Student: The target is a possible C2H2-type zinc finger from Prochlorococcus.

Target sequence: MKEPKREALPIVTGWLVAPTRDFCLFFIRDPKSSVGYPSVLSQLWYCTIEGSPTKLKNTRRIDLNSAEETWRELISNGWELVEDQINDDAA

Starting minibinder: NPFKMIRAILFAIIRKLAILINRIRRMIKRVKEKLGDSKAGKKIMKALRKILKPLLKAERKATDALMDAILEEEEARAQQ

This is the structural model for those sequences.
């Protein structure tokens, strides 16, 4: 059995940085979603060339299944997960 | 599926814009390194930034449209 993991995050959460590095998308489970209809909040941010978010542009609410499809589509199109922002200080 | 076609077009546009934007950013970096604050360097960097600005604006619009297309597909699927 190979140990390469497909996705480190089976639940769609975290920061995706655009290939131009001037946009970031933040995905997080919507805390107001019902148990039967889980949703993800998708936040589009302007960010610096270094990938740091600077200004929230909009927030969208996406069904969890659609968010997972979007997440994979973004990665396959050059968007990169920035786990270092989430895990950098390893609280 | 017209929603999938729109998404594919927008992703292709964004990828092409990314190539151009990153190329111009590298050109700006090289001009700054080679010419610094010279009169010619400032002129060239100003011209490059003038080209870069509408490309960034177009990418922002394309990304917004992409997010709208994703939401519209979700709404259409829910009506099925």
């Amino acid at each position: 059995m190979k140990e390469p993991k497909r996705e480190a995050l089976p639940i769609v959460t975290g920061w995706l940085v655009a290939p131009t590095r001037d946009f970031c998308l933040f995905f997080i489970r919507d805390p107001k979603s019902s148990v039967g209809y889980p949703s993800v909040l998708s936040q589009l941010w302007y960010c610096t060339i270094e990938g740091s978010p600077t200004k929230l542009k909009n927030t969208r609410r996406i069904d969890l299944n659609s968010a997972e499809e979007t997440w994979r589509e973004l990665i396959s199109n050059g968007w990169e997960l920035v786990e270092d922002q989430i895990n950098d200080d390893a609280a | 599926n017209p929603f999938k076609m729109i998404r594919a077009i927008l992703f292709a546009i964004i990828r092409k814009l990314a190539i151009l934007i990153n190329r111009i950013r590298r050109m700006i970096k090289r001009v700054k390194e080679k010419l610094g604050d010279s009169k010619a360097g400032k002129k060239i960097m100003k011209a490059l930034r003038k080209i870069l600005k509408p490309l960034l604006k177009a990418e922002r619009k394309a990304t917004d449209a992409l997010m709208d297309a994703i939401l519209e597909e979700e709404e259409a699927r829910a009506q099925q």

Every structure and effect on binding discussed here is computed, not measured in an experiment.

Is it correct to say that the D68P mutant outperforms the starting design?

Tutor: No, it is predicted to underperform. Neither design has a reliable placement on the target, so contacts can't explain why. Binder Asp68 sits in helix 2, which proline may distort because it lacks a backbone amide hydrogen. The starting design remains the template, the best design so far and the basis for the next mutant.

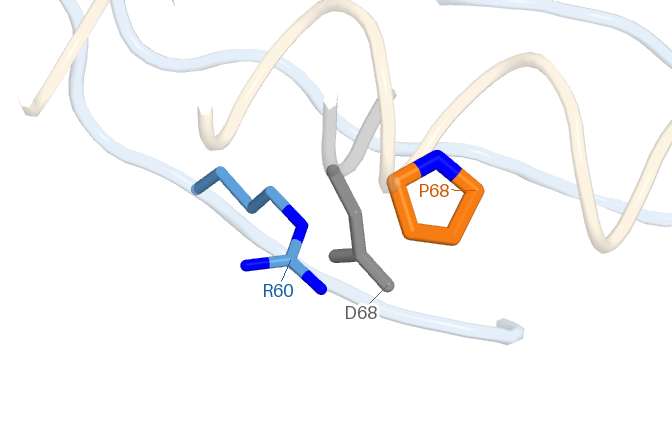
D68P near target Arg60, with the old side chain gray, the new one orange and the target blue. Throughout, dashed lines are the polar contacts of just the one model drawn; the text goes by what most predictions agree on, which may be fewer bonds.

Student: What is the expected affinity change for R25M?

Tutor: A predicted decrease, so the template keeps Arg25. The mutation trades a positive charge in helix 1 for a nonpolar side chain, but the binding geometry is too uncertain to identify a lost contact.

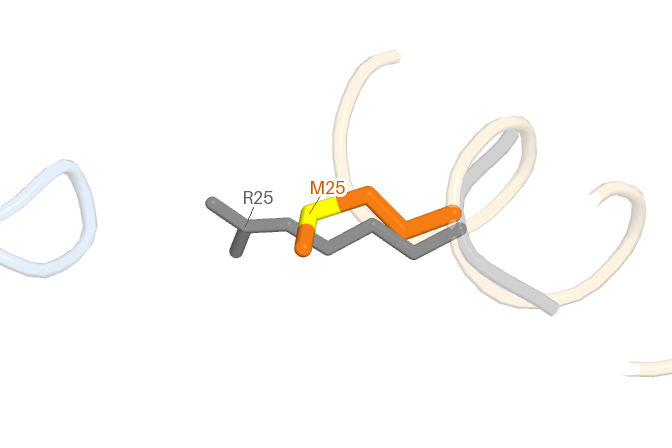
R25M, with the old binder laid onto the new pose and no target residue near enough to draw.

Student: How would R25E change the interaction with the target?

Tutor: It is predicted to weaken it, and Arg25 stays. Removing and reversing the charge both hurt, which suggests that arginine is useful here, though there is still no dependable model of the complex.

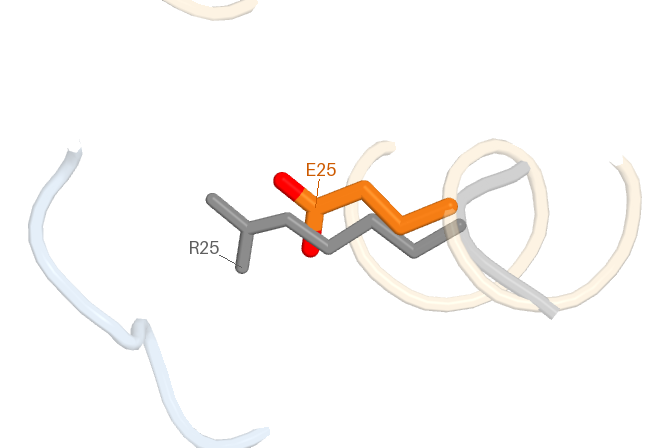
R25E, with the old binder superimposed on the new pose and no target residue within drawing range.

Student: Is E59S a neutral change as far as binding goes?

Tutor: No, it brings a large predicted benefit. The binder now takes a well-defined position, with Ser59 in helix 2 resting against target Thr20 and hydrogen bonding to both Thr20 and Asp22. A small hydroxyl side chain probably suits this loop better than a long glutamate, whose charge would oppose Asp22. This mutant becomes the template.

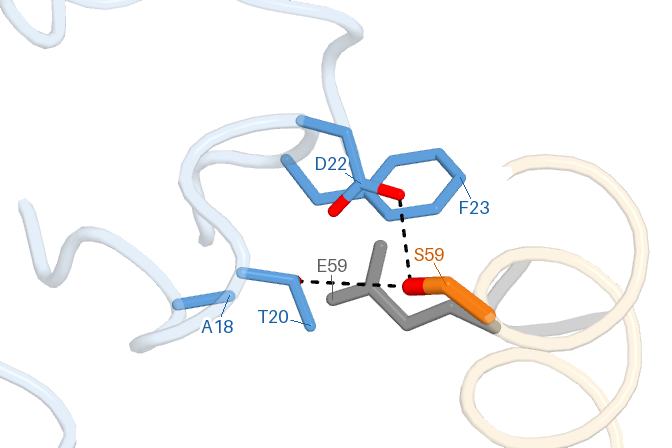
E59S with target Ala18, Thr20, Asp22 and Phe23.

Student: What does A18L do to the binder's affinity?

Tutor: It sharply lowers the predicted affinity. In helix 1, both alanine and leucine touch target Pro19 and Thr20. Binder Arg60 gains contact with target Asp22, but Asn22 loses its hydrogen bond to the target's Pro19 backbone, and Arg25 and Ser59 lose theirs to Thr20. Leucine's bulk seems to push the loop away from its partners, so Ala18 stays.

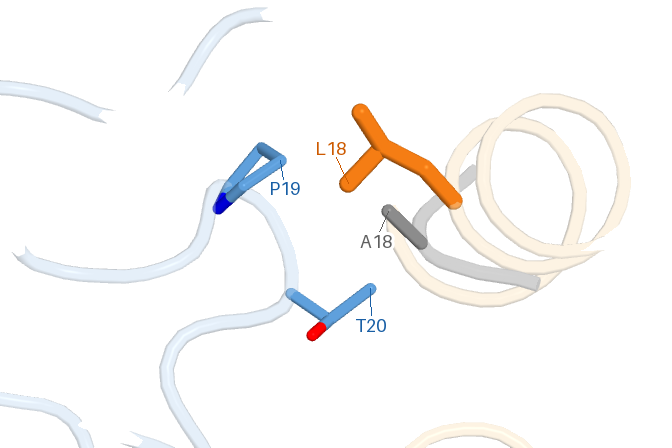
A18L with target Pro19 and Thr20.

Student: Explain what I21F does to binding.

Tutor: It impairs modelled binding. Phenylalanine lies against target Thr20 just as Ile21 does, but its helix 1 neighbor Asn22 loses the hydrogen bond to the target's Pro19 backbone. The rigid ring may keep the loop from settling closely. The template retains Ile21.

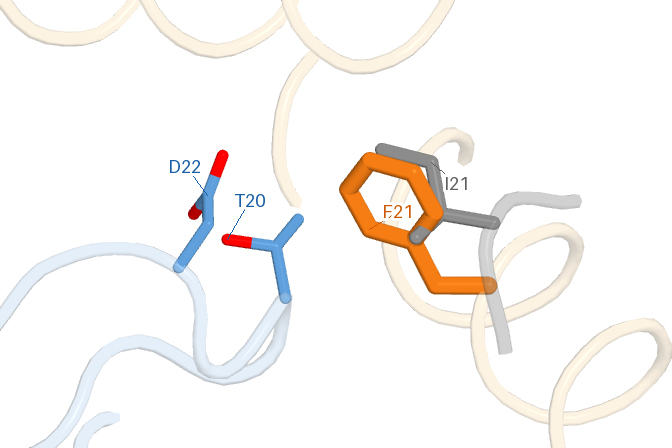
I21F with target Thr20 and Asp22.

Student: Does the R7K mutant outperform the template?

Tutor: No, its predicted binding is on par. Either residue forms a salt bridge from helix 1 to target Glu73, so a positive charge appears sufficient. Elsewhere, the backbone of binder Met67 gains a hydrogen bond to target Arg60, while binder Glu74 loses one to the target's Asp63 backbone. Arg7 is kept.

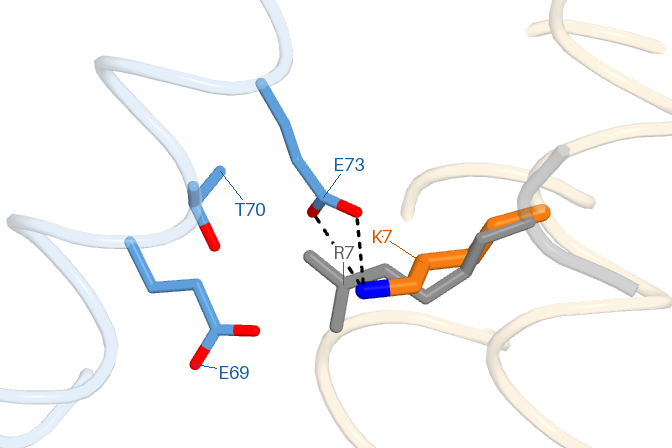
R7K with target Glu69, Thr70 and Glu73.

Student: What affinity change should we expect from E74R?

Tutor: A computed decrease. Glu74, in helix 2, touches target Ile62 and Asp63 and hydrogen bonds to the Asp63 backbone, despite their like charges. Arginine turns instead to the target's helix, contacting Ser66, hydrogen bonding to Thr70 and forming salt bridges with Glu69 and Glu73. Those contacts look attractive and don't explain the decline on their own; perhaps such a long side chain fits poorly beside Ile62 and Asp63. The template is unchanged.

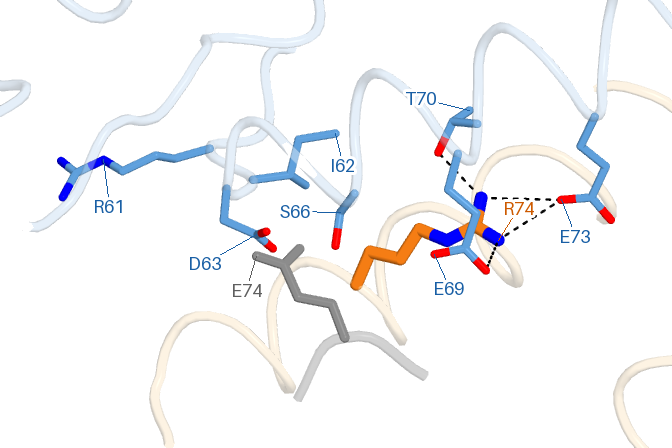
E74R with target Ile62, Asp63, Ser66, Glu69, Thr70 and Glu73.

Student: How would E74D change the interaction?

Tutor: It is predicted to strengthen it. Aspartate keeps the contact with target Ile62 and the hydrogen bond to the Asp63 backbone, and adds one to Ser66. Its negative charge still lies near Asp63, so the benefit may come from the easier fit of a shorter side chain; the new bond need not be the cause. E74D joins E59S in the template.

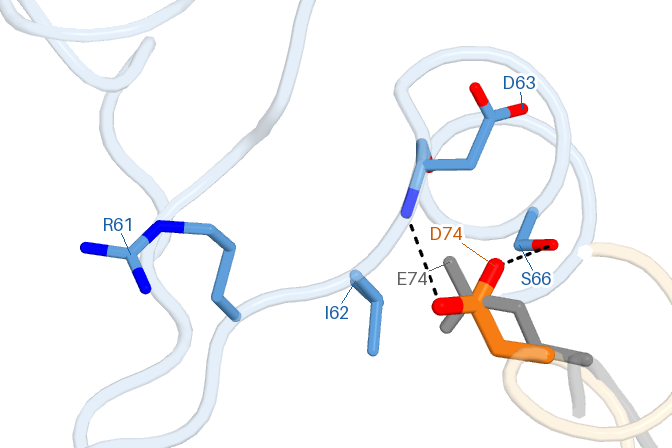
E74D with target Arg61, Ile62, Asp63 and Ser66.

Student: Is S59Y neutral for binding?

Tutor: No, it is predicted to be highly detrimental. Ser59 hydrogen bonds to target Thr20 and Asp22, whereas the tyrosine mutant can no longer be placed reliably on the target. Tyrosine also has a hydroxyl, but its large ring probably can't fit against this loop. Ser59 stays.

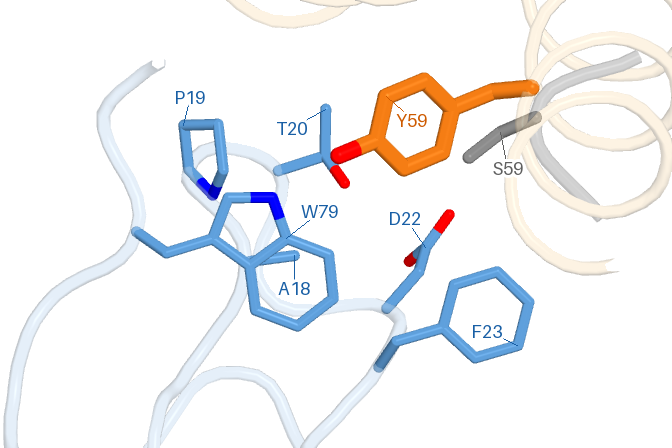
S59Y with target Pro19, Thr20, Asp22, Phe23 and Trp79.

Student: What does R60E do to affinity?

Tutor: It raises the computed affinity. Binder Arg60, in helix 2, leans on target Phe23. Glutamate preserves that contact and adds a salt bridge with Lys57 and a hydrogen bond to Tyr46 on the target's strands. An acid plausibly complements Lys57 where arginine would repel it. Binder Arg25 also gains a hydrogen bond to the target's Arg21 backbone, and binder Met67 meets the target's own Arg60. R60E is carried forward.

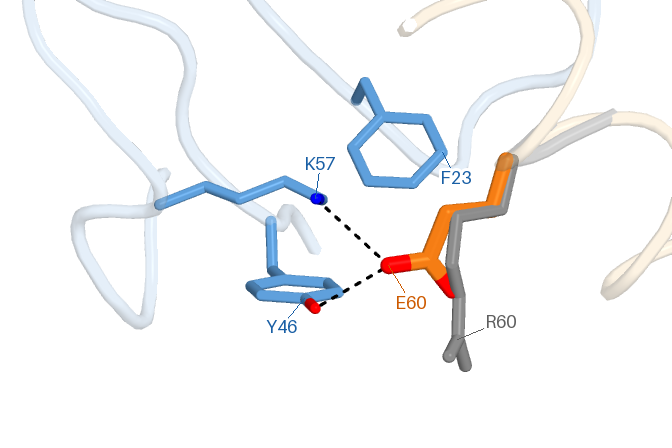
R60E with target Phe23, Tyr46 and Lys57.

Student: Explain what F11Y does to binding.

Tutor: It leaves predicted binding about the same. Both rings reach from helix 1 to target Glu73, Leu74 and Asn77. Tyrosine adds a hydrogen bond to Glu73, but that may only replace bonds to water, leaving the ring to do the work. The template keeps Phe11.

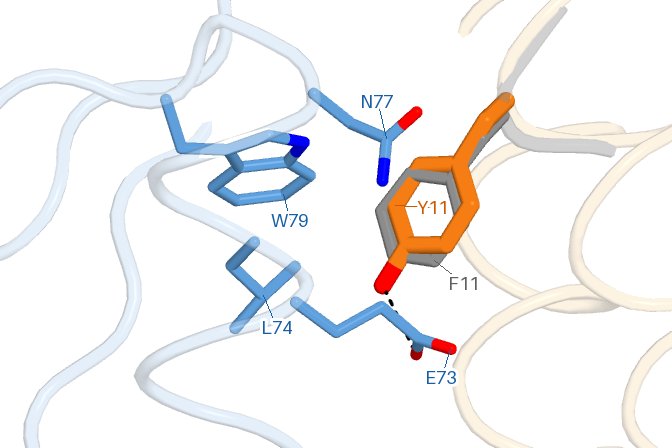
F11Y with target Glu73, Leu74, Asn77 and Trp79.

Student: Is it correct to say that D74S outperforms the template?

Tutor: No, the predictions put them level. Serine loses the hydrogen bond to target Ser66 but keeps the Ile62 contact and the bond to the Asp63 backbone. It also replaces the like-charge pairing with a hydrogen bond to Asp63, which now forms a salt bridge with binder Arg77. These changes may balance out, or shortness may be what matters. Asp74 stays.

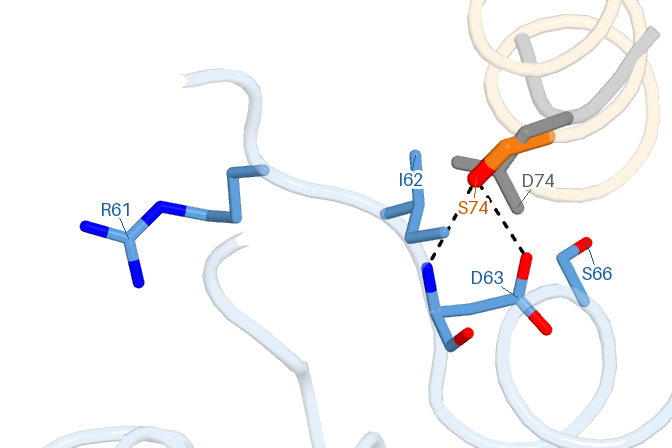
D74S with target Arg61, Ile62, Asp63 and Ser66.

Student: What is the expected affinity change for S59E?

Tutor: A predicted decrease. Glutamate still hydrogen bonds to target Thr20, but it presses against Asp22 and Phe23, putting a negative charge beside Asp22 where serine offers a hydrogen bond. Binder Arg25 gains a salt bridge with Asp22 yet loses its bond to the Arg21 backbone, and binder Ile14 and Ala18 lose contact with target Pro19 and Thr20, respectively. Both size and charge likely disturb the fit, so Ser59 remains.

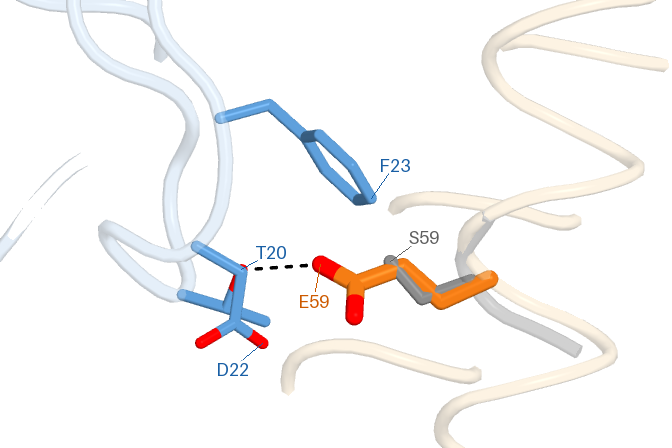
S59E with target Thr20, Asp22 and Phe23.

Student: How would R25P change the interaction?

Tutor: It would weaken it, according to the prediction. In this template, Arg25 hydrogen bonds to the backbone of target Thr20 and Arg21 and touches Ile49. Proline makes no lasting contact and may kink helix 1; binder Arg15 also loses its bond to the target's Asn77 backbone. Methionine and glutamate can't donate arginine's hydrogen bonds either, which could account for their results. Arg25 is kept.

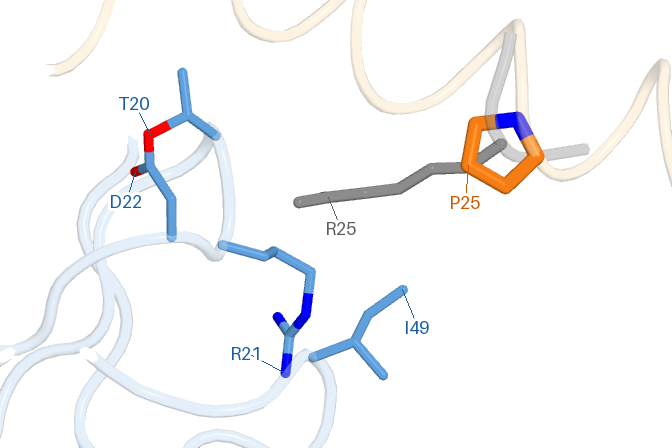
R25P with target Thr20, Arg21, Asp22 and Ile49.

Student: Is T63H a neutral change?

Tutor: Yes, it is predicted to be about neutral. Thr63, in helix 2, sits against target Phe23 and Leu44. Histidine keeps Phe23 and exchanges Leu44 for target Ala18 and Thr20. Binder Met67 and Ile70 gain contacts with target Arg60 and Ile62, while binder Arg15 lets go of Asn77 and Ser59 loses its bond to Thr20. Gains and losses seem to cancel, and Thr63 stays.

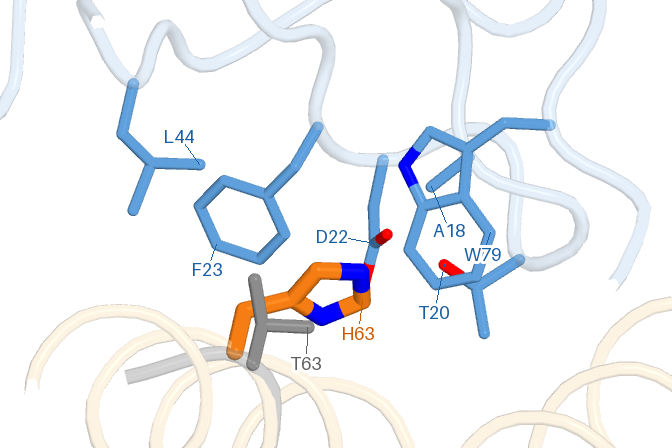
T63H with target Ala18, Thr20, Phe23 and Leu44.

Student: What does D74A do to affinity?

Tutor: Nothing meaningful; predicted affinity holds steady. Alanine touches only target Ile62, giving up the hydrogen bonds to Asp63 and Ser66 along with the unfavorable charge. Binder Arg15 again loses contact with target Asn77. Since alanine and serine both match aspartate, a short side chain appears to matter more here than hydrogen bonding. The template keeps Asp74.

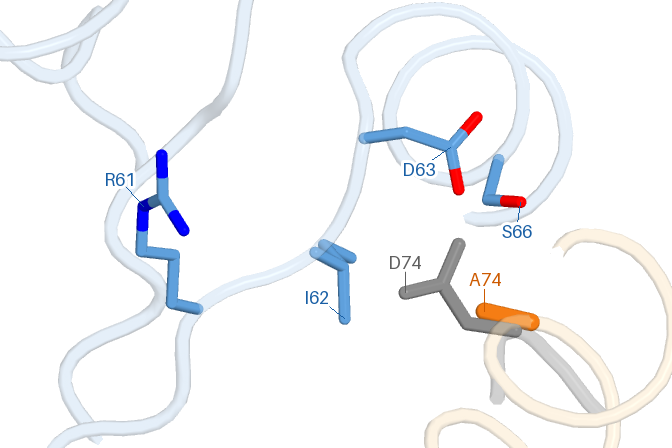
D74A with target Arg61, Ile62, Asp63 and Ser66.

Student: Which design ranks best overall?

Tutor: The one carrying E59S, R60E and E74D. It is predicted to bind far better than the starting design, and its interface is modelled with confidence.

Best design: NPFKMIRAILFAIIRKLAILINRIRRMIKRVKEKLGDSKAGKKIMKALRKILKPLLKASEKATDALMDAILEEDEARAQQ

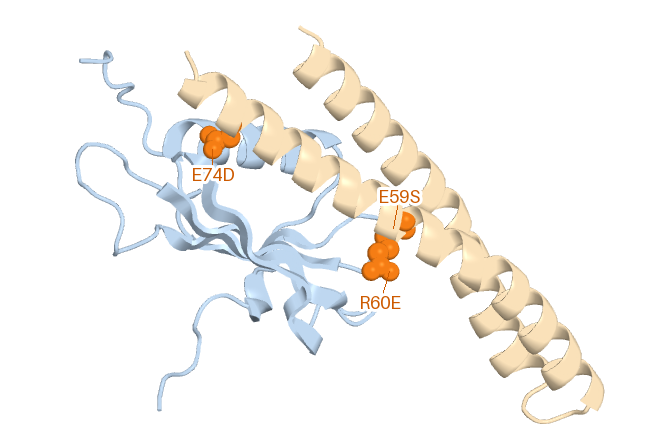
The whole complex, with the target pale blue, the binder pale orange, and the side chains of binder Ser59, Glu60 and Asp74 as orange spheres.

Student: What does this target want from a binder?

Tutor: Above all, the predictions favor a close fit around the target loop from Pro19 to Asp22. On the binder, that means a small, polar Ser59, a compact Ala18, isoleucine rather than phenylalanine at 21, and Asn22 and Arg25 to hydrogen bond to the loop's backbone.

Across the target's strands, they favor an acid at binder position 60, facing Lys57 and Tyr46. In the model, binder Asp64 and Asp68 also pair with target Lys57 and Arg60, and Met67 rests on target Leu25 and Trp79. Against the target's helix, a positive charge at binder position 7 and an aromatic ring at 11 serve well, while position 74 prefers a short side chain beside target Ile62.

The predictions disfavor bulk at binder positions 18 and 59, glutamate beside target Asp22, long charged side chains at 74, replacement of Arg25, and proline within either helix.